The target is the molybdopterin synthase catalytic subunit from unclassified Rickettsiales.

Target sequence: MGDNLIFIQKKPFDYARELDIFSKKNKFSGAISSFLGKVRDVSDLKKVEAIFIEHYEKMTRYQLSRIVMEAKINWNIDDIIIIHRFGRLKIGENIVFIAVASKHREESLKSVEFIINWLKVKATFWKKEIYKNHTLWVNQKKSDIDKVKKNNTNF

Starting binder sequence: MSEKEVKKKAAKLLKELLELVKAGNVTEADLDKAKKILKKIMKLIDDFEDLGDIIQVMIDILDFLFAVRRKDPIDQEKIDEIEKLIEELAQ

The two are predicted to dock like this:
Amino acid sequence: MGDNLIFIQKKPFDYARELDIFSKKNKFSGAISSFLGKVRDVSDLKKVEAIFIEHYEKMTRYQLSRIVMEAKINWNIDDIIIIHRFGRLKIGENIVFIAVASKHREESLKSVEFIINWLKVKATFWKKEIYKNHTLWVNQKKSDIDKVKKNNTNF
Amino acid sequence: MSEKEVKKKAAKLLKELLELVKAGNVTEADLDKAKKILKKIMKLIDDFEDLGDIIQVMIDILDFLFAVRRKDPIDQEKIDEIEKLIEELAQ
């Protein structure tokens, strides 16, 4: 059964259309929770002009599939979609869309949080911040790492 | 190239990647080196669907690489497990 739940793409996606399609696909679910990750400037002194996101297809797909599998083990999920971009993204562009459908809100809310927390700490996507005169590799944040350690999972 | 030969070559590249972790200081240049090594491994395994062990070892090493860069504590027991897995791939 070849359900394609994970889309890794350079091109932009239409968040509103994707959510609408996902909602209609999951007619009998009682809840849908979603997350939209966006590029923002985190620097107070230096302006980030863009980010560059690199990935390695088989590694990315393997890791995301494991994250999805673990979410399905922990919660009763009706459906999941993940769309993640790579390449050069400007401030304000959408990076990632995650949606989870479930019978009750708790399962979809917790599943989305689980997926995004692990996505932030795993070295699945490599991010460089692009400044006017230089670039820097982006490290994971300690607060994000601490969140996943509390979940006690084996990734 | 056979699956066994691919595993041997991948093991050598994984050892190179792990040496960046063991050096204890991960610079921008070291991340660029890691990127080049990853490209070589991914090209090497491109035609094989069942080399998930190599992918998992790569992921684990990369997690350690960024942990060293962040100055996080390193689980030496897990590094030792990774070394053992790389040796098994080389056989």
């Amino acid at each position: 059964m070849g359900d394609n739940l994970i889309f890794i793409q350079k091109k932009p996606f239409d968040y509103a259309r994707e959510l609408d399609i996902f909602s209609k696909k999951n007619k009998f679910s009682g809840a849908i929770s979603s997350f939209l990750g966006k590029v923002r400037d985190v620097s107070d002194l230096k302006k980030v002009e863009a980010i560059f996101i690199e990935h390695y297809e088989k590694m990315t797909r393997y890791q995301l599939s494991r994250i999805v599998m673990e979410a399905k083990i922990n919660w009763n999920i009706d459906d999941i979609i993940i769309i993640h971009r790579f390449g050069r993204l400007k401030i304000g562009e959408n990076i990632v869309f995650i949606a989870v459908a479930s019978k009750h809100r708790e399962e979809s809310l917790k599943s989305v949080e689980f997926i995004i927390n692990w996505l932030k700490v795993k070295a699945t996507f490599w991010k460089k911040e692009i400044y006017k005169n230089h670039t820097l590799w982006v490290n994971q944040k300690k607060s994000d790492i601490d969140k996943v350690k509390k979940n006690n999972t084996n990734f | 190239m056979s699956e066994k030969e691919v595993k041997k070559k991948a093991a050598k590249l994984l050892k190179e990647l792990l040496e960046l972790v063991k050096a204890g200081n991960v610079t921008e240049a070291d991340l660029d080196k890691a990127k080049k090594i990853l490209k070589k491994i991914m090209k090497l395994i491109d035609d094989f669907e069942d080399l998930g062990d190599i992918i998992q070892v790569m992921i684990d090493i990369l997690d350690f690489l960024f942990a060293v860069r962040r100055k996080d504590p390193i689980d030496q027991e897990k590094i030792d497990e990774i070394e053992k897995l790389i040796e098994e791939l080389a056989q």

All structures and binding changes described here are computed predictions rather than experimental observations.

## Design 1

Problem: What does Arg70→His do in the binder's third helix?

Solution: It is predicted to diminish binding sharply. Arg70 hydrogen-bonds to the target's Gln140 and rests against Ile145. Histidine is shorter and mostly uncharged, so it may not replace these contacts, but the variant yields no reliable pose to inspect. Arg70 stays.

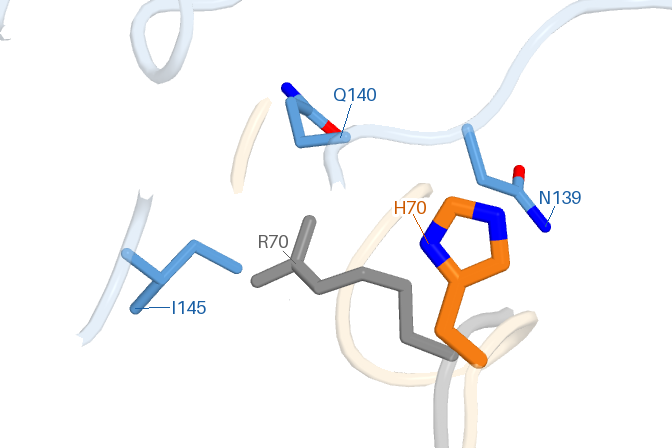
Arg70→His overlaid on the earlier pose, with the old side chain gray, the new one orange, and target residues Asn139, Gln140 and Ile145 blue. In every panel, a dashed line is a polar contact in that particular model; the text counts only contacts that most of the models share.

## Design 2

Problem: How does Phe66→Leu, in the same helix, compare with the starting design?

Solution: The modelled interaction gets weaker. Phe66 lies against the target's Ala123, Trp126 and Gln140, whereas leucine finds no lasting partner. The binder shifts, and its Leu38 and Met42 lose touch with target Tyr56. Phe66 stays.

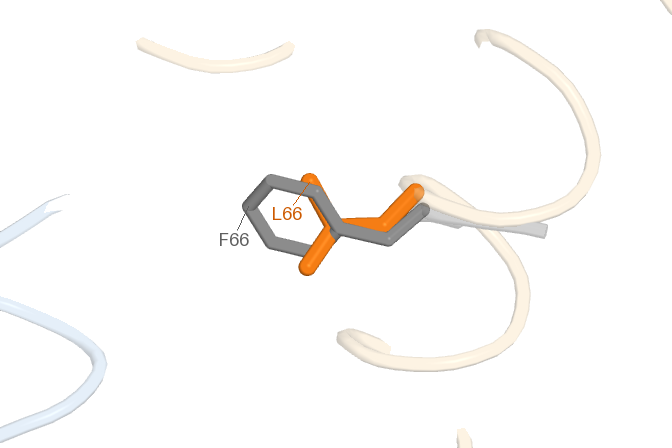
Phe66→Leu, with the old binder overlaid on the new pose and no target residue near enough to draw.

## Design 3

Problem: What follows from Asp32→Lys in the binder's second helix?

Solution: The predicted effect is strongly negative. Asp32 forms a salt bridge with Lys128 and a hydrogen bond with Trp137, both on target strands. Placing a positive charge beside Lys128 probably causes repulsion, though the variant's placement is too uncertain to confirm this. Asp32 stays.

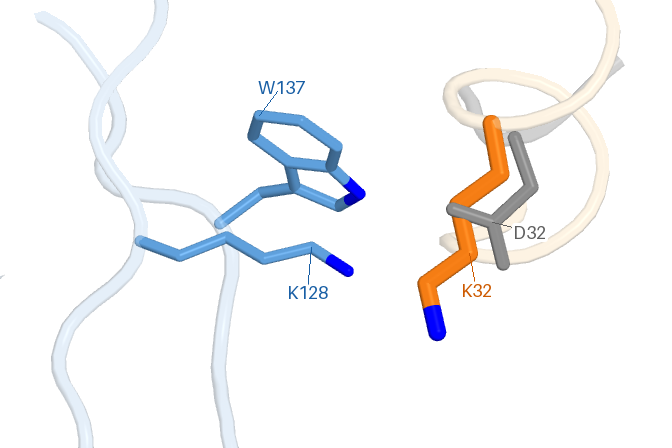
Asp32→Lys overlaid on the earlier pose, beside target Lys128 and Trp137.

## Design 4

Problem: Does Met42→Gln, further along the second helix, help or hurt?

Solution: It is expected to help. Met42 leans on the target's Tyr56 and Lys58, while glutamine only grazes these and Glu57. The benefit may be indirect: binder Lys39 gains a salt bridge to target Glu54, and binder Ile45 settles against Lys58, although Gln56 and Phe66 on the binder lose some packing. This becomes the best design so far.

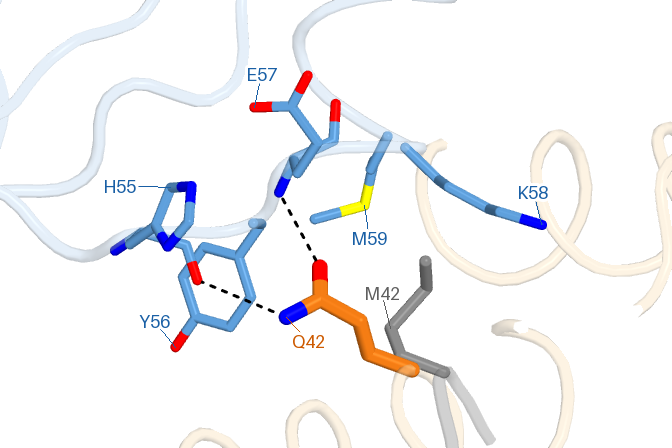
Met42→Gln near target Tyr56, Glu57 and Lys58.

## Design 5

Problem: What happens with Ile55→Asn + Arg70→His in the third helix?

Solution: This is expected to be a much weaker binder, and no dependable pose emerges. Ile55 nestles among the target's helical Lys58, Met59 and Tyr62, a patch that polar asparagine may suit poorly. However, Arg70→His is already very damaging alone, so the effect of Asn55 is unknown. Neither is kept.

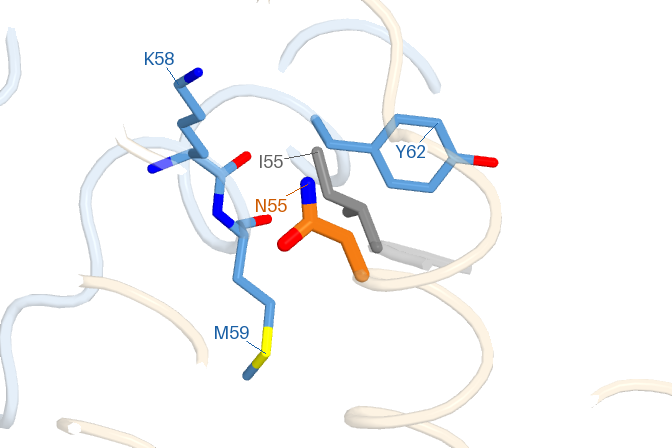
Ile55→Asn beside target Lys58, Met59 and Tyr62.

## Design 6

Problem: How does Arg69→Gln, late in the third helix, fare?

Solution: It is predicted to diminish binding. Arg69 hydrogen-bonds to the target's loop residue Asn139, which the shorter glutamine only brushes. Despite some new contacts elsewhere, binder Glu28 loses its hold on target Leu136 and Trp137, and binder Asp32 loses its salt bridge. Arg69 stays.

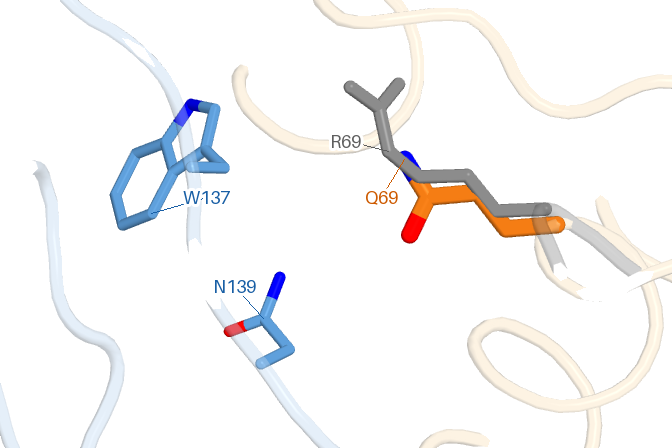
Arg69→Gln near target Trp137 and Asn139.

## Design 7

Problem: What is the effect of Lys35→Asn in the second helix?

Solution: The modelled interaction gets stronger. Lys35 touches the target's Trp137 and forms a salt bridge with Glu54. Asparagine gives up the bridge but still touches both residues and adds a hydrogen bond to target Tyr56. A compact polar group seems to fit well here, and this is now the best design so far.

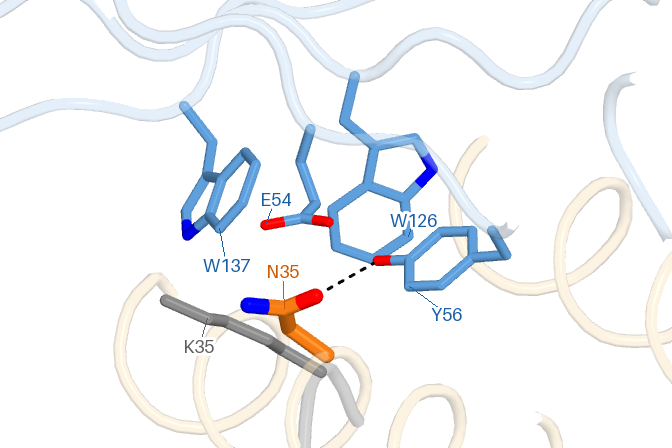
Lys35→Asn among target Glu54, Tyr56, Trp126 and Trp137.

## Design 8

Problem: What does Asn35→Arg do at the same position?

Solution: It is expected to hurt. Arginine restores the salt bridge to target Glu54 but gives up the bond to Tyr56, and binder Gln42 loses contact with target Lys58. As with lysine, charge pairing appears less valuable than asparagine's fit. Asn35 stays.

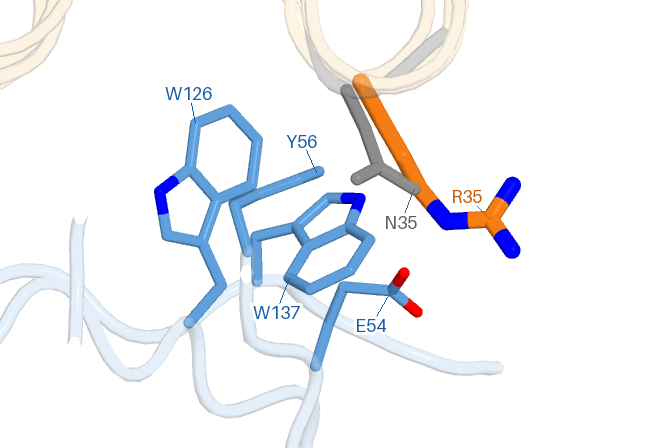
Asn35→Arg among target Glu54, Tyr56, Trp126 and Trp137.

## Design 9

Problem: How does the third helix respond to Asp63→Leu + Phe66→Thr?

Solution: The pair is predicted to boost binding. Leu63 replaces a salt bridge to the target's Lys122 with nonpolar contact against that residue, and the smaller Thr66 still touches target Trp126. Binder Ala34 now reaches Trp126 too, and binder Asn35 gains a hydrogen bond to target Glu54. The helices may seat more snugly, but neither substitution can be credited alone. Both enter the best design so far.

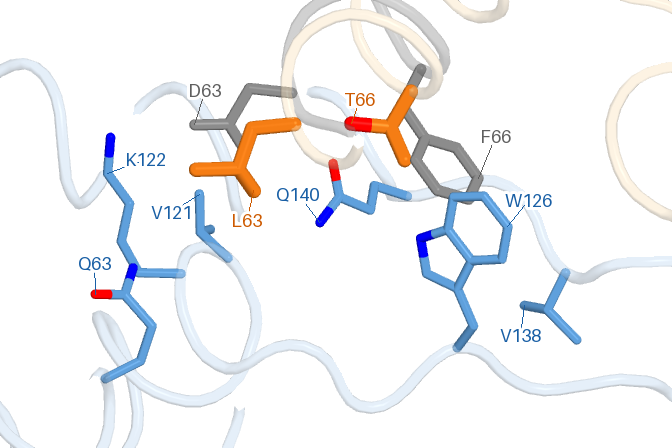
Asp63→Leu + Phe66→Thr near target Val121, Lys122, Trp126 and Gln140.

## Design 10

Problem: What comes of Asp32→Tyr + Gln56→Ser, one in each contacting helix?

Solution: The predicted effect is negative. Tyr32 lies against the target's Lys128 and Trp137 and hydrogen-bonds to Thr135, but cannot form aspartate's salt bridge. Short Ser56 loses glutamine's hydrogen bonds to target Tyr62 and Arg66. Either loss could be responsible, and neither substitution is kept.

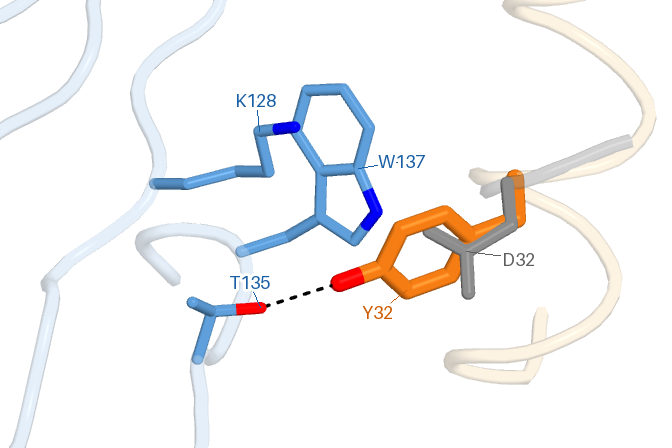
Asp32→Tyr beside target Lys128, Thr135 and Trp137.

## Design 11

Problem: Is Gln56→Asp + Thr66→Leu, in the third helix, favorable or unfavorable?

Solution: This is expected to be a weaker binder. Asp56 keeps the hydrogen bond to target Tyr62 and forms a salt bridge with target Arg66, while Leu66 touches Gln140 as well as Trp126. These local gains do not explain the outcome. Lost packing by binder Ala34, Leu62 and Leu63 may matter more. Both substitutions are dropped.

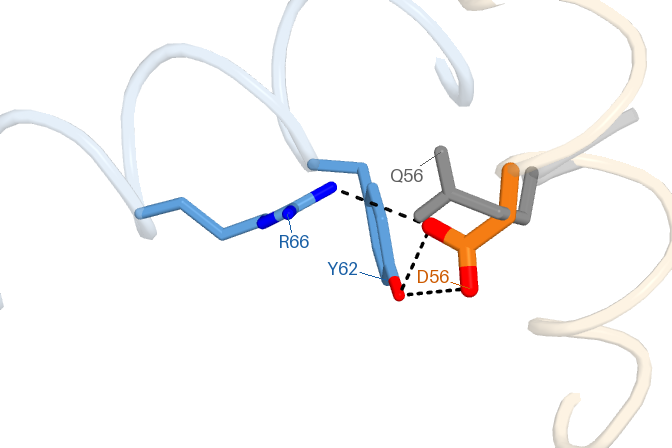
Gln56→Asp beside target Tyr62 and Arg66.

## Design 12

Problem: What do Phe48→Met + Arg70→Glu do, in the binder's connecting loop and third helix?

Solution: Together they are expected to hurt. Phe48's backbone hydrogen bond to target Lys58 disappears with methionine. Glu70 bonds to the backbone of target Gln140 and touches Asn139, but lacks arginine's contact with Ile145. Binder Thr66 also leaves target Trp126. The two effects cannot be separated, and neither substitution is kept.

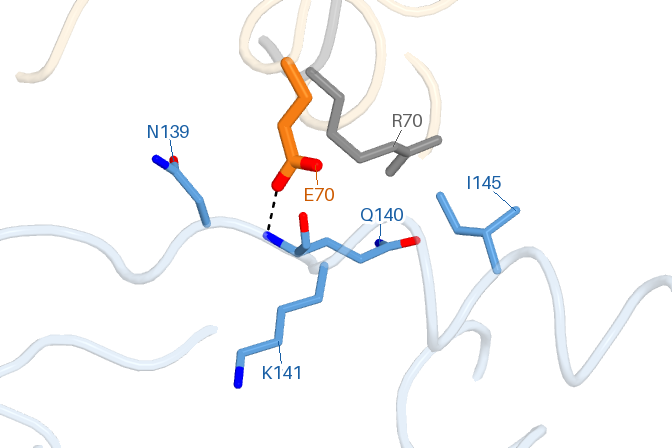
Arg70→Glu near target Asn139, Gln140 and Ile145.

## Design 13

Problem: How does Asn35→Tyr fare in the second helix?

Solution: The modelled interaction gets much weaker. Tyrosine touches the target's Glu54, Trp126 and Trp137 but lacks asparagine's hydrogen bonds to Glu54 and Tyr56. Its bulk may also disturb neighbors, since binder Ala34 leaves Trp126 and binder Leu38 leaves Tyr56 and Met59. Asn35 stays.

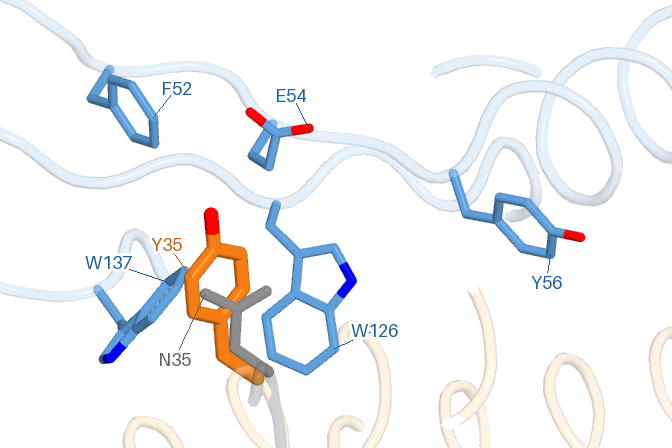
Asn35→Tyr among target Glu54, Tyr56, Trp126 and Trp137.

## Design 14

Problem: What about Asn35→Leu, which is closer in size?

Solution: It is predicted to diminish binding greatly. Leucine meets the target's Tyr56, Trp126 and Trp137, and its backbone bonds to Tyr56, but its side chain cannot hydrogen-bond and contact with Glu54 is lost. Binder Ala34, Leu38 and Leu62 also lose packing. Polarity therefore seems to matter alongside size, and Asn35 stays.

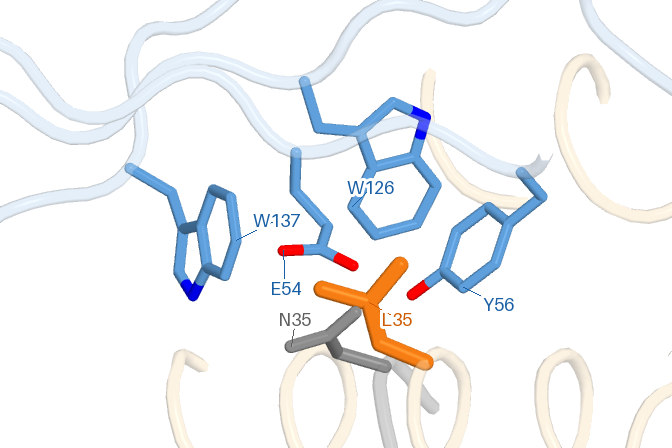
Asn35→Leu among target Glu54, Tyr56, Trp126 and Trp137.

## Design 15

Problem: What does Met58→Tyr do in the third helix?

Solution: It is expected to hurt considerably. Both side chains touch the target's Met59, so that contact does not explain the difference. The rigid ring may crowd the site: binder Leu38 moves from Met59 to Trp126, and binder Ile59 loses target Thr124. Met58 stays.

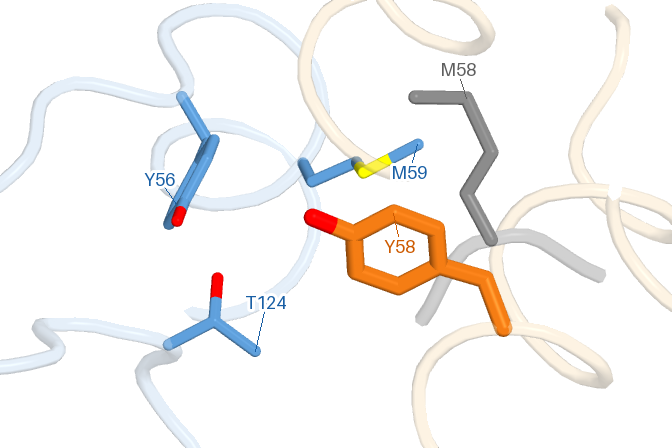
Met58→Tyr near target Tyr56, Met59 and Thr124.

## What the target wants

The overall best is design 9, carrying Lys35→Asn + Met42→Gln + Asp63→Leu + Phe66→Thr. It is predicted to bind far more strongly than the starting design, with a confidently modelled interface.

Final binder sequence: MSEKEVKKKAAKLLKELLELVKAGNVTEADLDKANKILKKIQKLIDDFEDLGDIIQVMIDILLFLTAVRRKDPIDQEKIDEIEKLIEELAQ

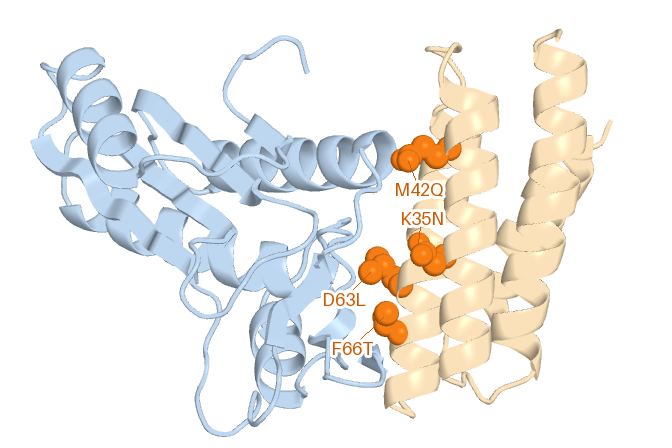
The final complex, with the target pale blue, the binder pale orange and the substituted side chains as orange spheres.

The predictions favor a largely nonpolar center. Binder Leu31, Ala34, Leu62, Leu65 and Thr66 surround target Trp126, while binder Leu38, Ile55, Met58 and Ile59 cover target Met59. Most of these positions are untested individually. Leu63 and Thr66 are supported only as a pair.

Around that center, the predictions favor well-fitted polar side chains on the binder: acidic Asp32 facing Lys128, compact Asn35 bonding to Glu54 and Tyr56, Gln42 beside Tyr56 and Glu57, and long arginines at 69 and 70 reaching Asn139, Gln140 and Ile145. Binder Gln56 and Phe48 also seem worth keeping, though they are changed only in pairs.

The predictions disfavor a positive charge at binder position 32, long, bulky or nonpolar residues at 35, tyrosine at 58, leucine at 66 and shorter replacements for the two arginines. On this target, an added salt bridge appears to count for less than preserving the fit of both helices.